User: The target is a type II toxin-antitoxin system PemK/MazF family toxin from Chloroflexota.

Target sequence: MSPRPWHPQRGEVVLVRFPFLEIGGWVRVKPRPAVVVSGPVIHEQTADVLIAAISSRPTSRPLPTDYQIPYDTPEARAAGLKKTSWVKASNLATVPRAAVARRLGHLTAGGLRTVDDRLRLALGLG

Starting minibinder: EEEEDDDDDDDIRRRARRKLRRILRYLGLRRDDVRYRIVPVRLRKIGGDTYYYLTIIINVNGNPIYIIIIIRAQ

The two are predicted to dock like this:
């Protein structure tokens, strides 16, 4: 069986390399998890992927748009997440497809529907 | 009234606005219904390539939404 490069698909959880400003003024790329929220319209017409950031750092000020994925649940395991994590629907990025380093897993269908609702809430869509 | 930035910065801003329009359309947001601010471009190197990224801050009902646009230089 030949391995094939995978293409990001909506609902997949991926590691994405983002440039970060480091001490000393030069940049070290640090991979961060994110969920793909763009679909074929974007992927067929551009070289970009729209993602929502995933954070494992608890916040004292949670947003109603955050979607928590607790550690050691079926969804966390399907998503390849090793810590309690939050999908930050208010923190989006358009990244080049080449910046997607690898796939960690995917959300469940129910989890992706929840993320869709949180995106609509964050963007003020009914 | 002030002189424009360097040629690369002008090109990067134009490409970023084009991507922003496409993303807003994909998300169902009308340009006339959103107010946004572009936070300055940052230059980064990844694997021998140079990337610019811009943070777009959109206010929706008093809450900020952050959209990061990443553009490969050249």
């Amino acid at each position: 069986m030949s391995p094939r490069p995978w293409h990001p698909q909506r609902g997949e959880v991926v590691l994405v390399r983002f440039p970060f400003l480091e001490i000393g003024g030069w940049v070290r790329v640090k991979p961060r998890p994110a969920v793909v929220v763009s679909g074929p319209v974007i992927h067929e017409q551009t070289a970009d992927v729209l993602i929502a950031a995933i954070s494992s750092r608890p916040t004292s000020r949670p947003l109603p748009t955050d979607y928590q994925i607790p550690y050691d649940t079926p969804e966390a395991r399907a998503a390849g997440l090793k810590k309690t994590s939050w999908v930050k629907a208010s923190n989006l990025a358009t990244v080049p497809r080449a910046a997607v380093a690898r796939r960690l897993g995917h959300l469940t269908a129910g989890g992706l529907r929840t993320v869709d609702d949180r995106l609509r809430l964050a963007l003020g869509l009914g | 009234e002030e002189e424009e930035d360097d040629d690369d910065d002008d090109d990067i801003r134009r490409r970023a606005r084009r991507k922003l329009r496409r993303i807003l359309r994909y998300l169902g947001l009308r340009r006339d219904d959103v107010r946004y601010r572009i936070v300055p471009v940052r230059l980064r190197k990844i694997g021998g390539d140079t990337y610019y990224y811009l943070t777009i801050i959109i206010n929706v009902n008093g809450n900020p939404i952050y959209i990061i646009i990443i553009i490969r230089a050249q």

All structures and outcomes here are computed predictions, with nothing measured in a lab.

How does a candidate with I46L and Y53F fare?

Reply: Binder Ile46, on strand 1, rests against the target's Pro19 and Val29, and binder Tyr53, on strand 2, also meets Pro19. This candidate is a poorer predicted binder, so the starting design remains the template. It has no reliable pose, and the effects of the substitutions cannot be separated.

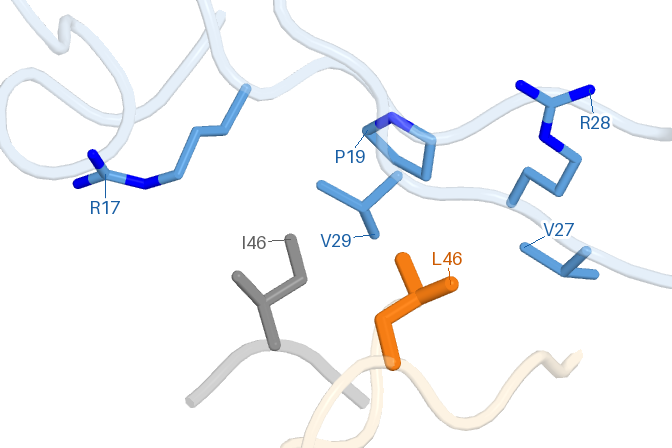
I46L near target Pro19, Val27 and Val29, with the old side chain gray, the new one orange and target residues blue. These views use one predicted model apiece and draw its polar contacts as dashes; only those that persist from model to model count as bonds in the text.

User: What about Y26F alone?

Reply: Tyr26, on the binder's helix, hydrogen-bonds to the backbone of target Val37 and Gly39 and lies against Ser38, Ile42 and Leu50. The modelled interface deteriorates, and the candidate cannot be placed with confidence. Phenylalanine keeps the ring but lacks the hydroxyl, which suggests that those hydrogen bonds help anchor the helix.

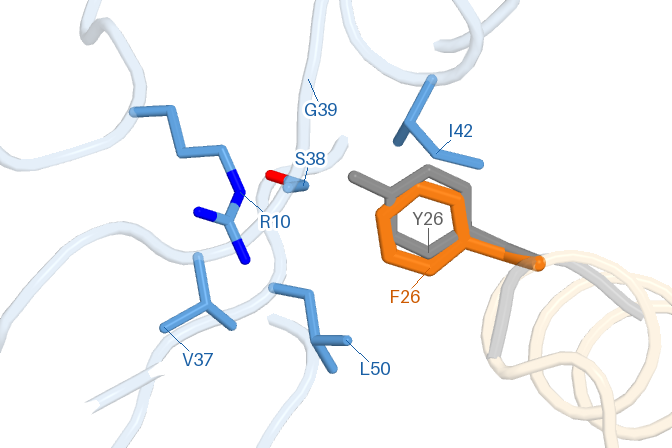
Y26F beside target Val37, Ser38, Gly39, Ile42 and Leu50.

User: And K19D with Y51F?

Reply: The binder's helical Lys19 forms a salt bridge with target Asp48, while its Tyr51, on strand 2, grazes target Pro96. The pair is predicted to bind more weakly. No dependable pose emerges, but aspartate would put a negative charge near Asp48, plausibly turning attraction into repulsion. Y51F may contribute too.

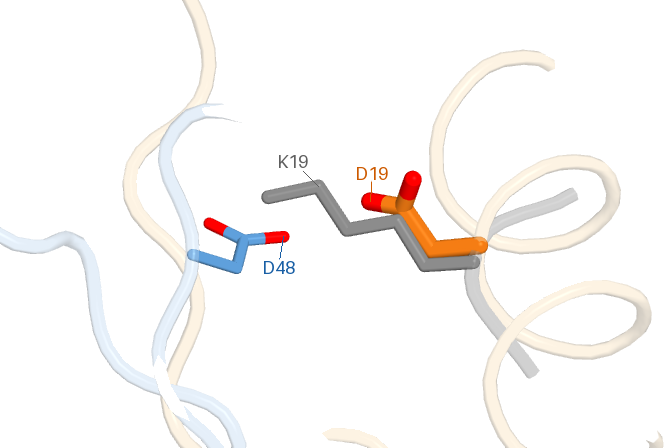
K19D near target Asp48, with the candidate laid onto the template's pose.

User: What do P64A and I67A do?

Reply: Both sit on binder strand 3, where Pro64 brushes target Ser90 and Ile67 presses against target Leu92. The candidate is inferior by the score, and its placement is uncertain. Alanine at 67 probably covers less of Leu92, though replacing the proline could also loosen the backbone.

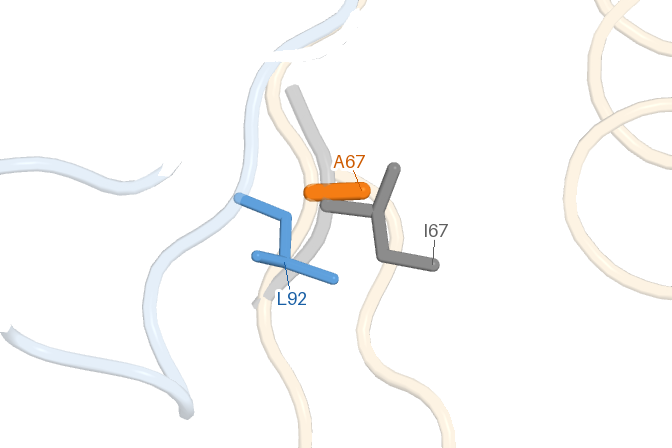
I67A near target Leu92, with the candidate overlaid on the template's pose.

User: How about V39L?

Reply: Val39, on binder strand 1, makes no lasting contact with the target. Predicted binding is essentially unchanged, and the template keeps valine. Leucine finds no steady partner either, which may be why it is tolerated. Elsewhere, binder Ile23 gains a contact with target Thr94, to no evident benefit.

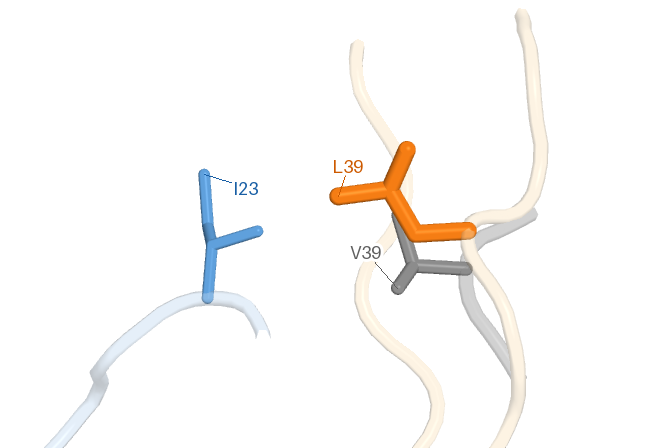
V39L with the target's Ile23.

User: What happens with R42M, R44N and Y66F?

Reply: On binder strand 1, Arg42 has no steady partner and Arg44 leans on target Pro19. Binder Tyr66, on strand 3, pairs backbone to backbone with target Ser90 and Leu92. The result is a poorer predicted binder, without a trustworthy pose. Phenylalanine can make the same backbone bonds, so shortening residue 44 is a plausible cause, but none of the substitutions is isolated.

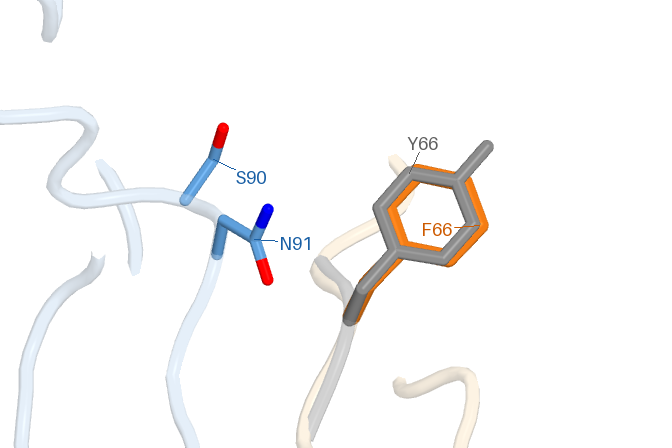
Y66F beside target Ser90 and Asn91.

User: And G28Y with Y66T?

Reply: Binder Gly28, in the loop after the helix, just reaches target Leu125, and Tyr66 makes the backbone pairing just described. Weaker binding is predicted, with no settled pose to explain it. The loop may need glycine's flexibility, or the tyrosine side chain at 66 may matter in a way its contacts do not reveal.

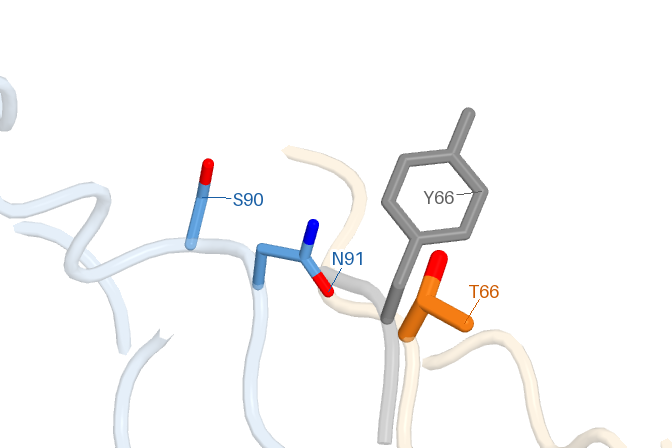
Y66T beside target Ser90 and Asn91.

User: What about I46L with I65V?

Reply: Binder Ile46 meets target Pro19 and Val29, while binder Ile65, on strand 3, sits against target Ser90, Ala122 and Leu123. The modelled interface improves, and this candidate becomes the template. Val65 keeps those neighbors and adds target Leu92, whereas Leu46 only skims target Arg17 and Pro19. The smaller valine may seat the strand more comfortably. I46L also appears in the unsuccessful pairing with Y53F, which hints at Val65 as the cause without establishing it.

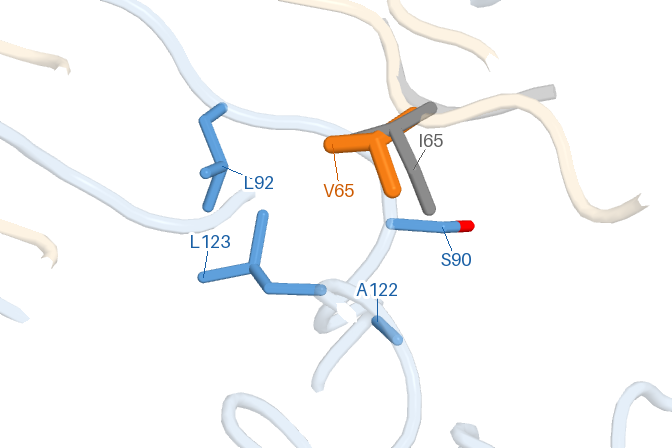
I65V among target Ser90, Leu92, Ala122 and Leu123.

User: How does L43R fare?

Reply: Leu43, on binder strand 1, has no persistent target contact. The candidate is a better predicted binder, so Arg43 joins the template. The arginine has no steady partner on the target either, and contacts do not explain the gain.

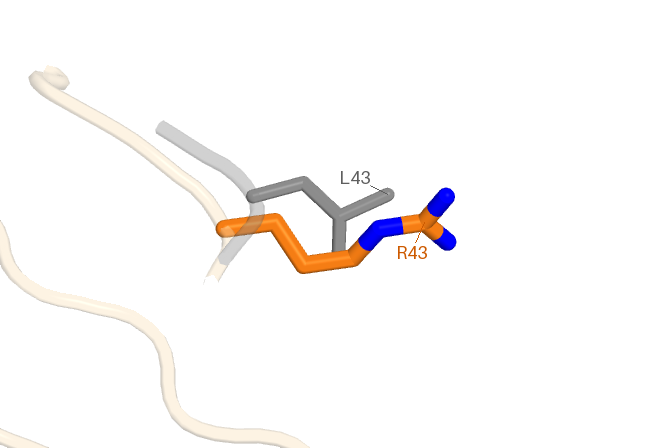
L43R, with no target residue close enough to be drawn.

User: What do Y51M, N61Q and V65I do together?

Reply: The binder's Tyr51 and loop residue Asn61 lightly touch target Pro96 and Gly124, respectively, and its Val65 nestles against target Ser90, Ala122 and Leu123. This candidate is far inferior by the score and has no reliable pose. That fits a preference for valine at 65, although the other substitutions could account for much of the drop.

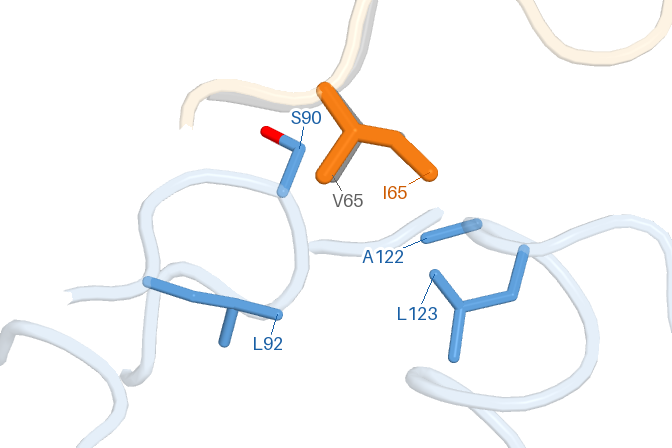
V65I among target Ser90, Leu92, Ala122 and Leu123.

User: And Y26H with Y51I?

Reply: Binder Tyr26 still bonds to the backbone of target Val37 and Gly39, and binder Tyr51 grazes target Pro96. The pair is predicted to bind much more weakly, with its position unresolved. Histidine can form hydrogen bonds but is probably too short to stand in for tyrosine. Losing the ring at 51 may add to the cost.

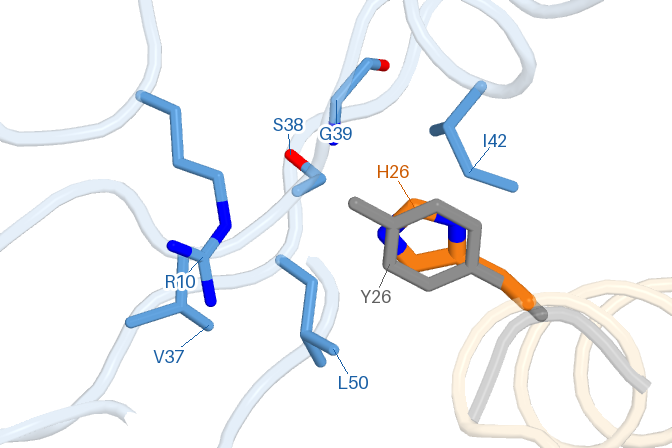
Y26H near target Val37, Gly39, Ile42 and Leu50.

User: What about K19N and I23V?

Reply: On the binder's helix, Lys19 pairs with target Asp48 and Ile23 contacts target Leu50. The modelled interface deteriorates sharply, leaving no credible pose. Asparagine cannot make the salt bridge, and valine offers less hydrophobic surface, so either could loosen the helix's hold. Both replacements tried at 19 remove its positive charge, though neither is tested alone.

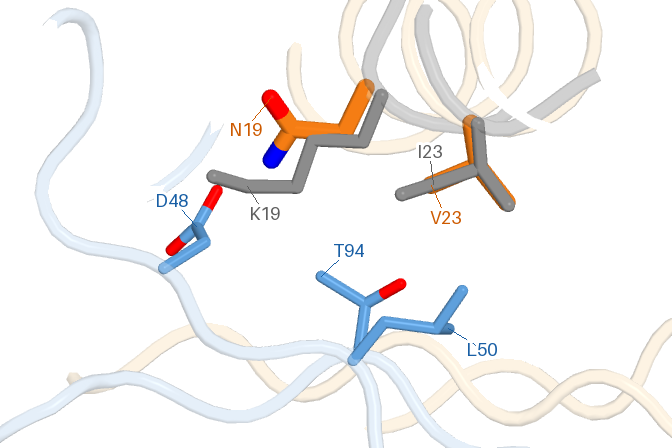
K19N and I23V near target Asp48, Leu50 and Thr94.

User: How do R22E and I68L turn out?

Reply: The binder's helical Arg22 lies along target Ile42 and Thr46. Its Ile68, on strand 3, touches target Ile23 and Ala93 and shares backbone hydrogen bonds with Leu92 and Thr94. This is a much poorer predicted binder, and its contacts cannot be read with confidence. Glutamate shortens residue 22 and reverses its charge, while leucine lacks the beta branching that favors a strand. Either might be responsible.

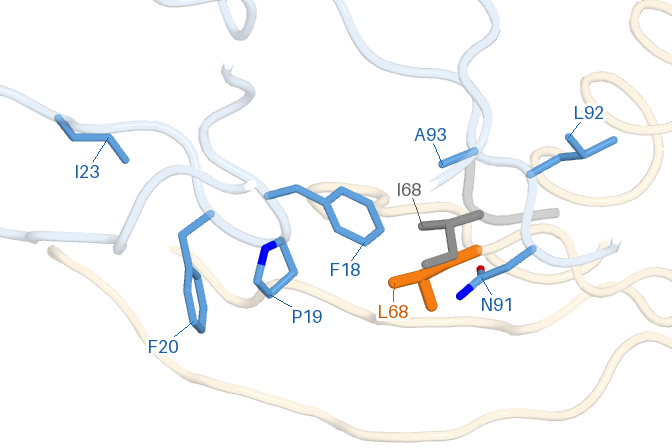
I68L near target Phe18, Ile23, Leu92 and Ala93.

User: What happens with L46R and I67F?

Reply: Binder Leu46 skims target Arg17, and binder Ile67 rests on target Leu92. Predicted binding is far weaker, and no pose is dependable. Arginine at 46 could repel Arg17, and a rigid phenyl ring at 67 could crowd the paired strands.

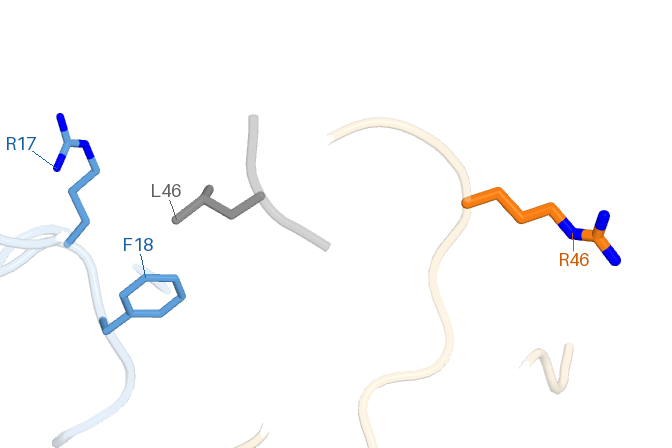
L46R near target Arg17 and Phe18, with the candidate laid onto the template's pose.

User: And L29V, R44F and G47D?

Reply: Binder Leu29, in a loop, contacts target Leu123 and Leu125. In this template, neither Arg44 nor loop residue Gly47 has a steady target partner. The modelled interface improves greatly, and all three substitutions enter the template.

Phe44 lies across target Pro19, Val27 and Val29, Asp47 forms a salt bridge with target Arg17, and the binder's Val29 retains only Leu123. Binder Leu46 also reaches target Ala99, and the contact with target Phe18 passes from binder Ile70 to Ile68. Covering a hydrophobic patch and complementing a positive charge are both likely to help, though their shares are unknown.

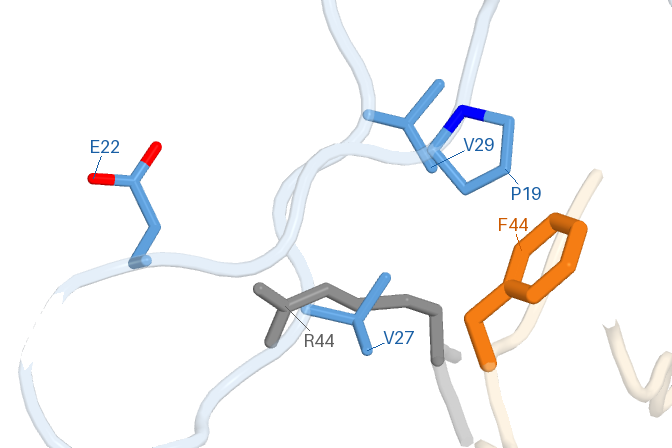
R44F near target Pro19, Glu22, Val27 and Val29.

User: What about Y26W with Y51R?

Reply: Binder Tyr26 has its hydrogen bonds to target Val37 and Gly39 and its packing with Ser38, Ile42 and Leu50, while binder Tyr51 now rests against target Pro96. The candidate is inferior by the score. Trp26 keeps only the Ile42 contact, and Arg51 scarcely reaches Pro96. Like phenylalanine and histidine, tryptophan lacks the hydroxyl that this site appears to favor, although reduced packing at 51 may also count.

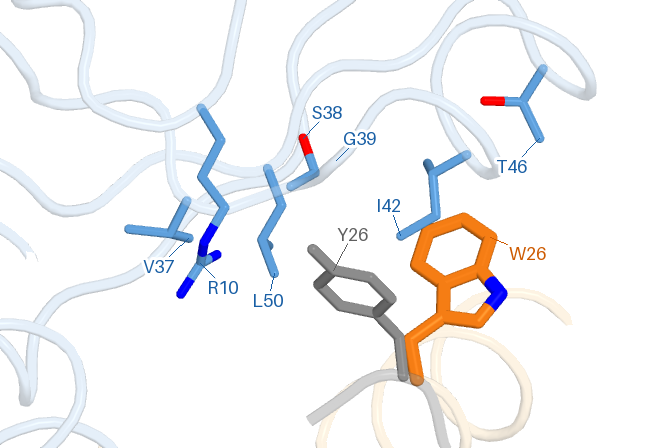
Y26W near target Val37, Gly39, Ile42, Thr46 and Leu50.

User: How do P40E and I68T fare?

Reply: Pro40, on binder strand 1, has no stable target contact. Binder Ile68 touches target Phe18 and Ala93 and pairs with the backbone of Leu92 and Thr94. The candidate is predicted to bind more tightly and becomes the template.

Thr68 preserves all those interactions, and Glu40 brushes target Leu21. Binder Arg42 and Val65 pick up contacts with target Val27 and Leu92, respectively. Threonine, unlike leucine, is beta-branched, and removing proline may make strand 1 more regular, but neither substitution can take sole credit.

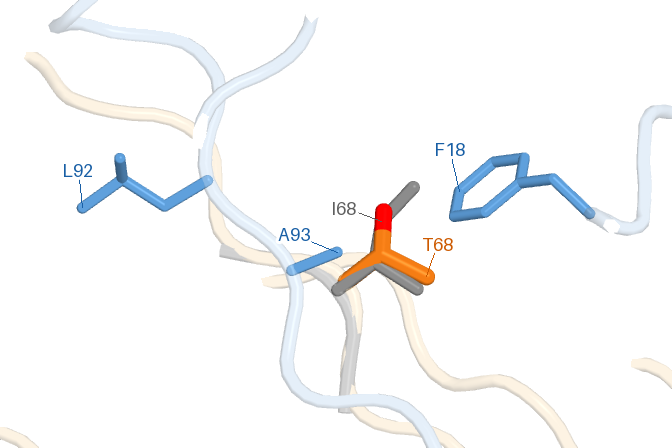
I68T beside target Phe18, Leu92 and Ala93.

User: Which design is best overall?

Reply: The current template is a far better predicted binder than the start, with a confidently modelled interface. It carries L29V, P40E, L43R, R44F, I46L, G47D, I65V and I68T.

Final sequence: EEEEDDDDDDDIRRRARRKLRRILRYLGVRRDDVRYRIVEVRRFKLDGDTYYYLTIIINVNGNPVYITIIIRAQ

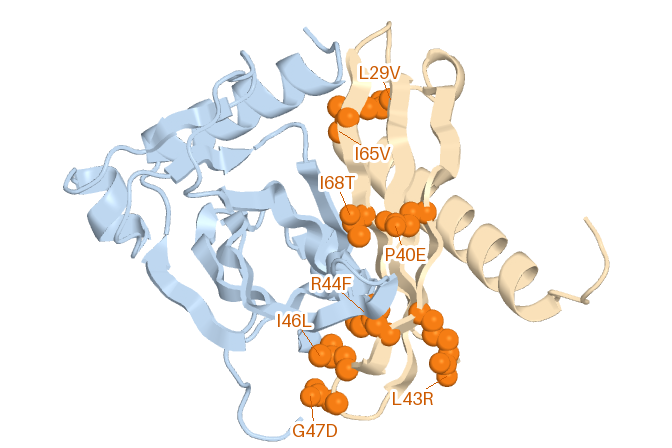
The final complex, with the target pale blue, the binder pale orange and side chains that differ from the start as orange spheres.

User: What does this target want from a binder?

Reply: The predictions favor a strand that pairs, through the backbone of binder residues 66, 68 and 70, with target Ser90, Leu92 and Thr94. Beta-branched side chains seem to suit it: valine at 65, threonine at 68 and isoleucine at 67 and 70.

On the binder's helix, the clearest preference is Tyr26, with its hydroxyl reaching the target backbone. Lys19 complements target Asp48, Arg22 lies along target Ile42 and Thr46, and aliphatic residues at binder positions 23, 27, 29 and 60 cover the surface around target Leu50 and Leu123.

Elsewhere, the favored design places Phe44 on the target's Pro19, Val27 and Val29 patch, Asp47 beside target Arg17, and Tyr51 and Tyr53 against target prolines. Binder Arg43 is favored for reasons the contacts leave open.

The predictions argue against replacing Tyr26. More tentatively, since these changes come in combinations, they disfavor placing like charges opposite target Asp48 or Arg17, putting an acid at binder position 22, replacing Tyr51, and making residue 67 much smaller or bulkier.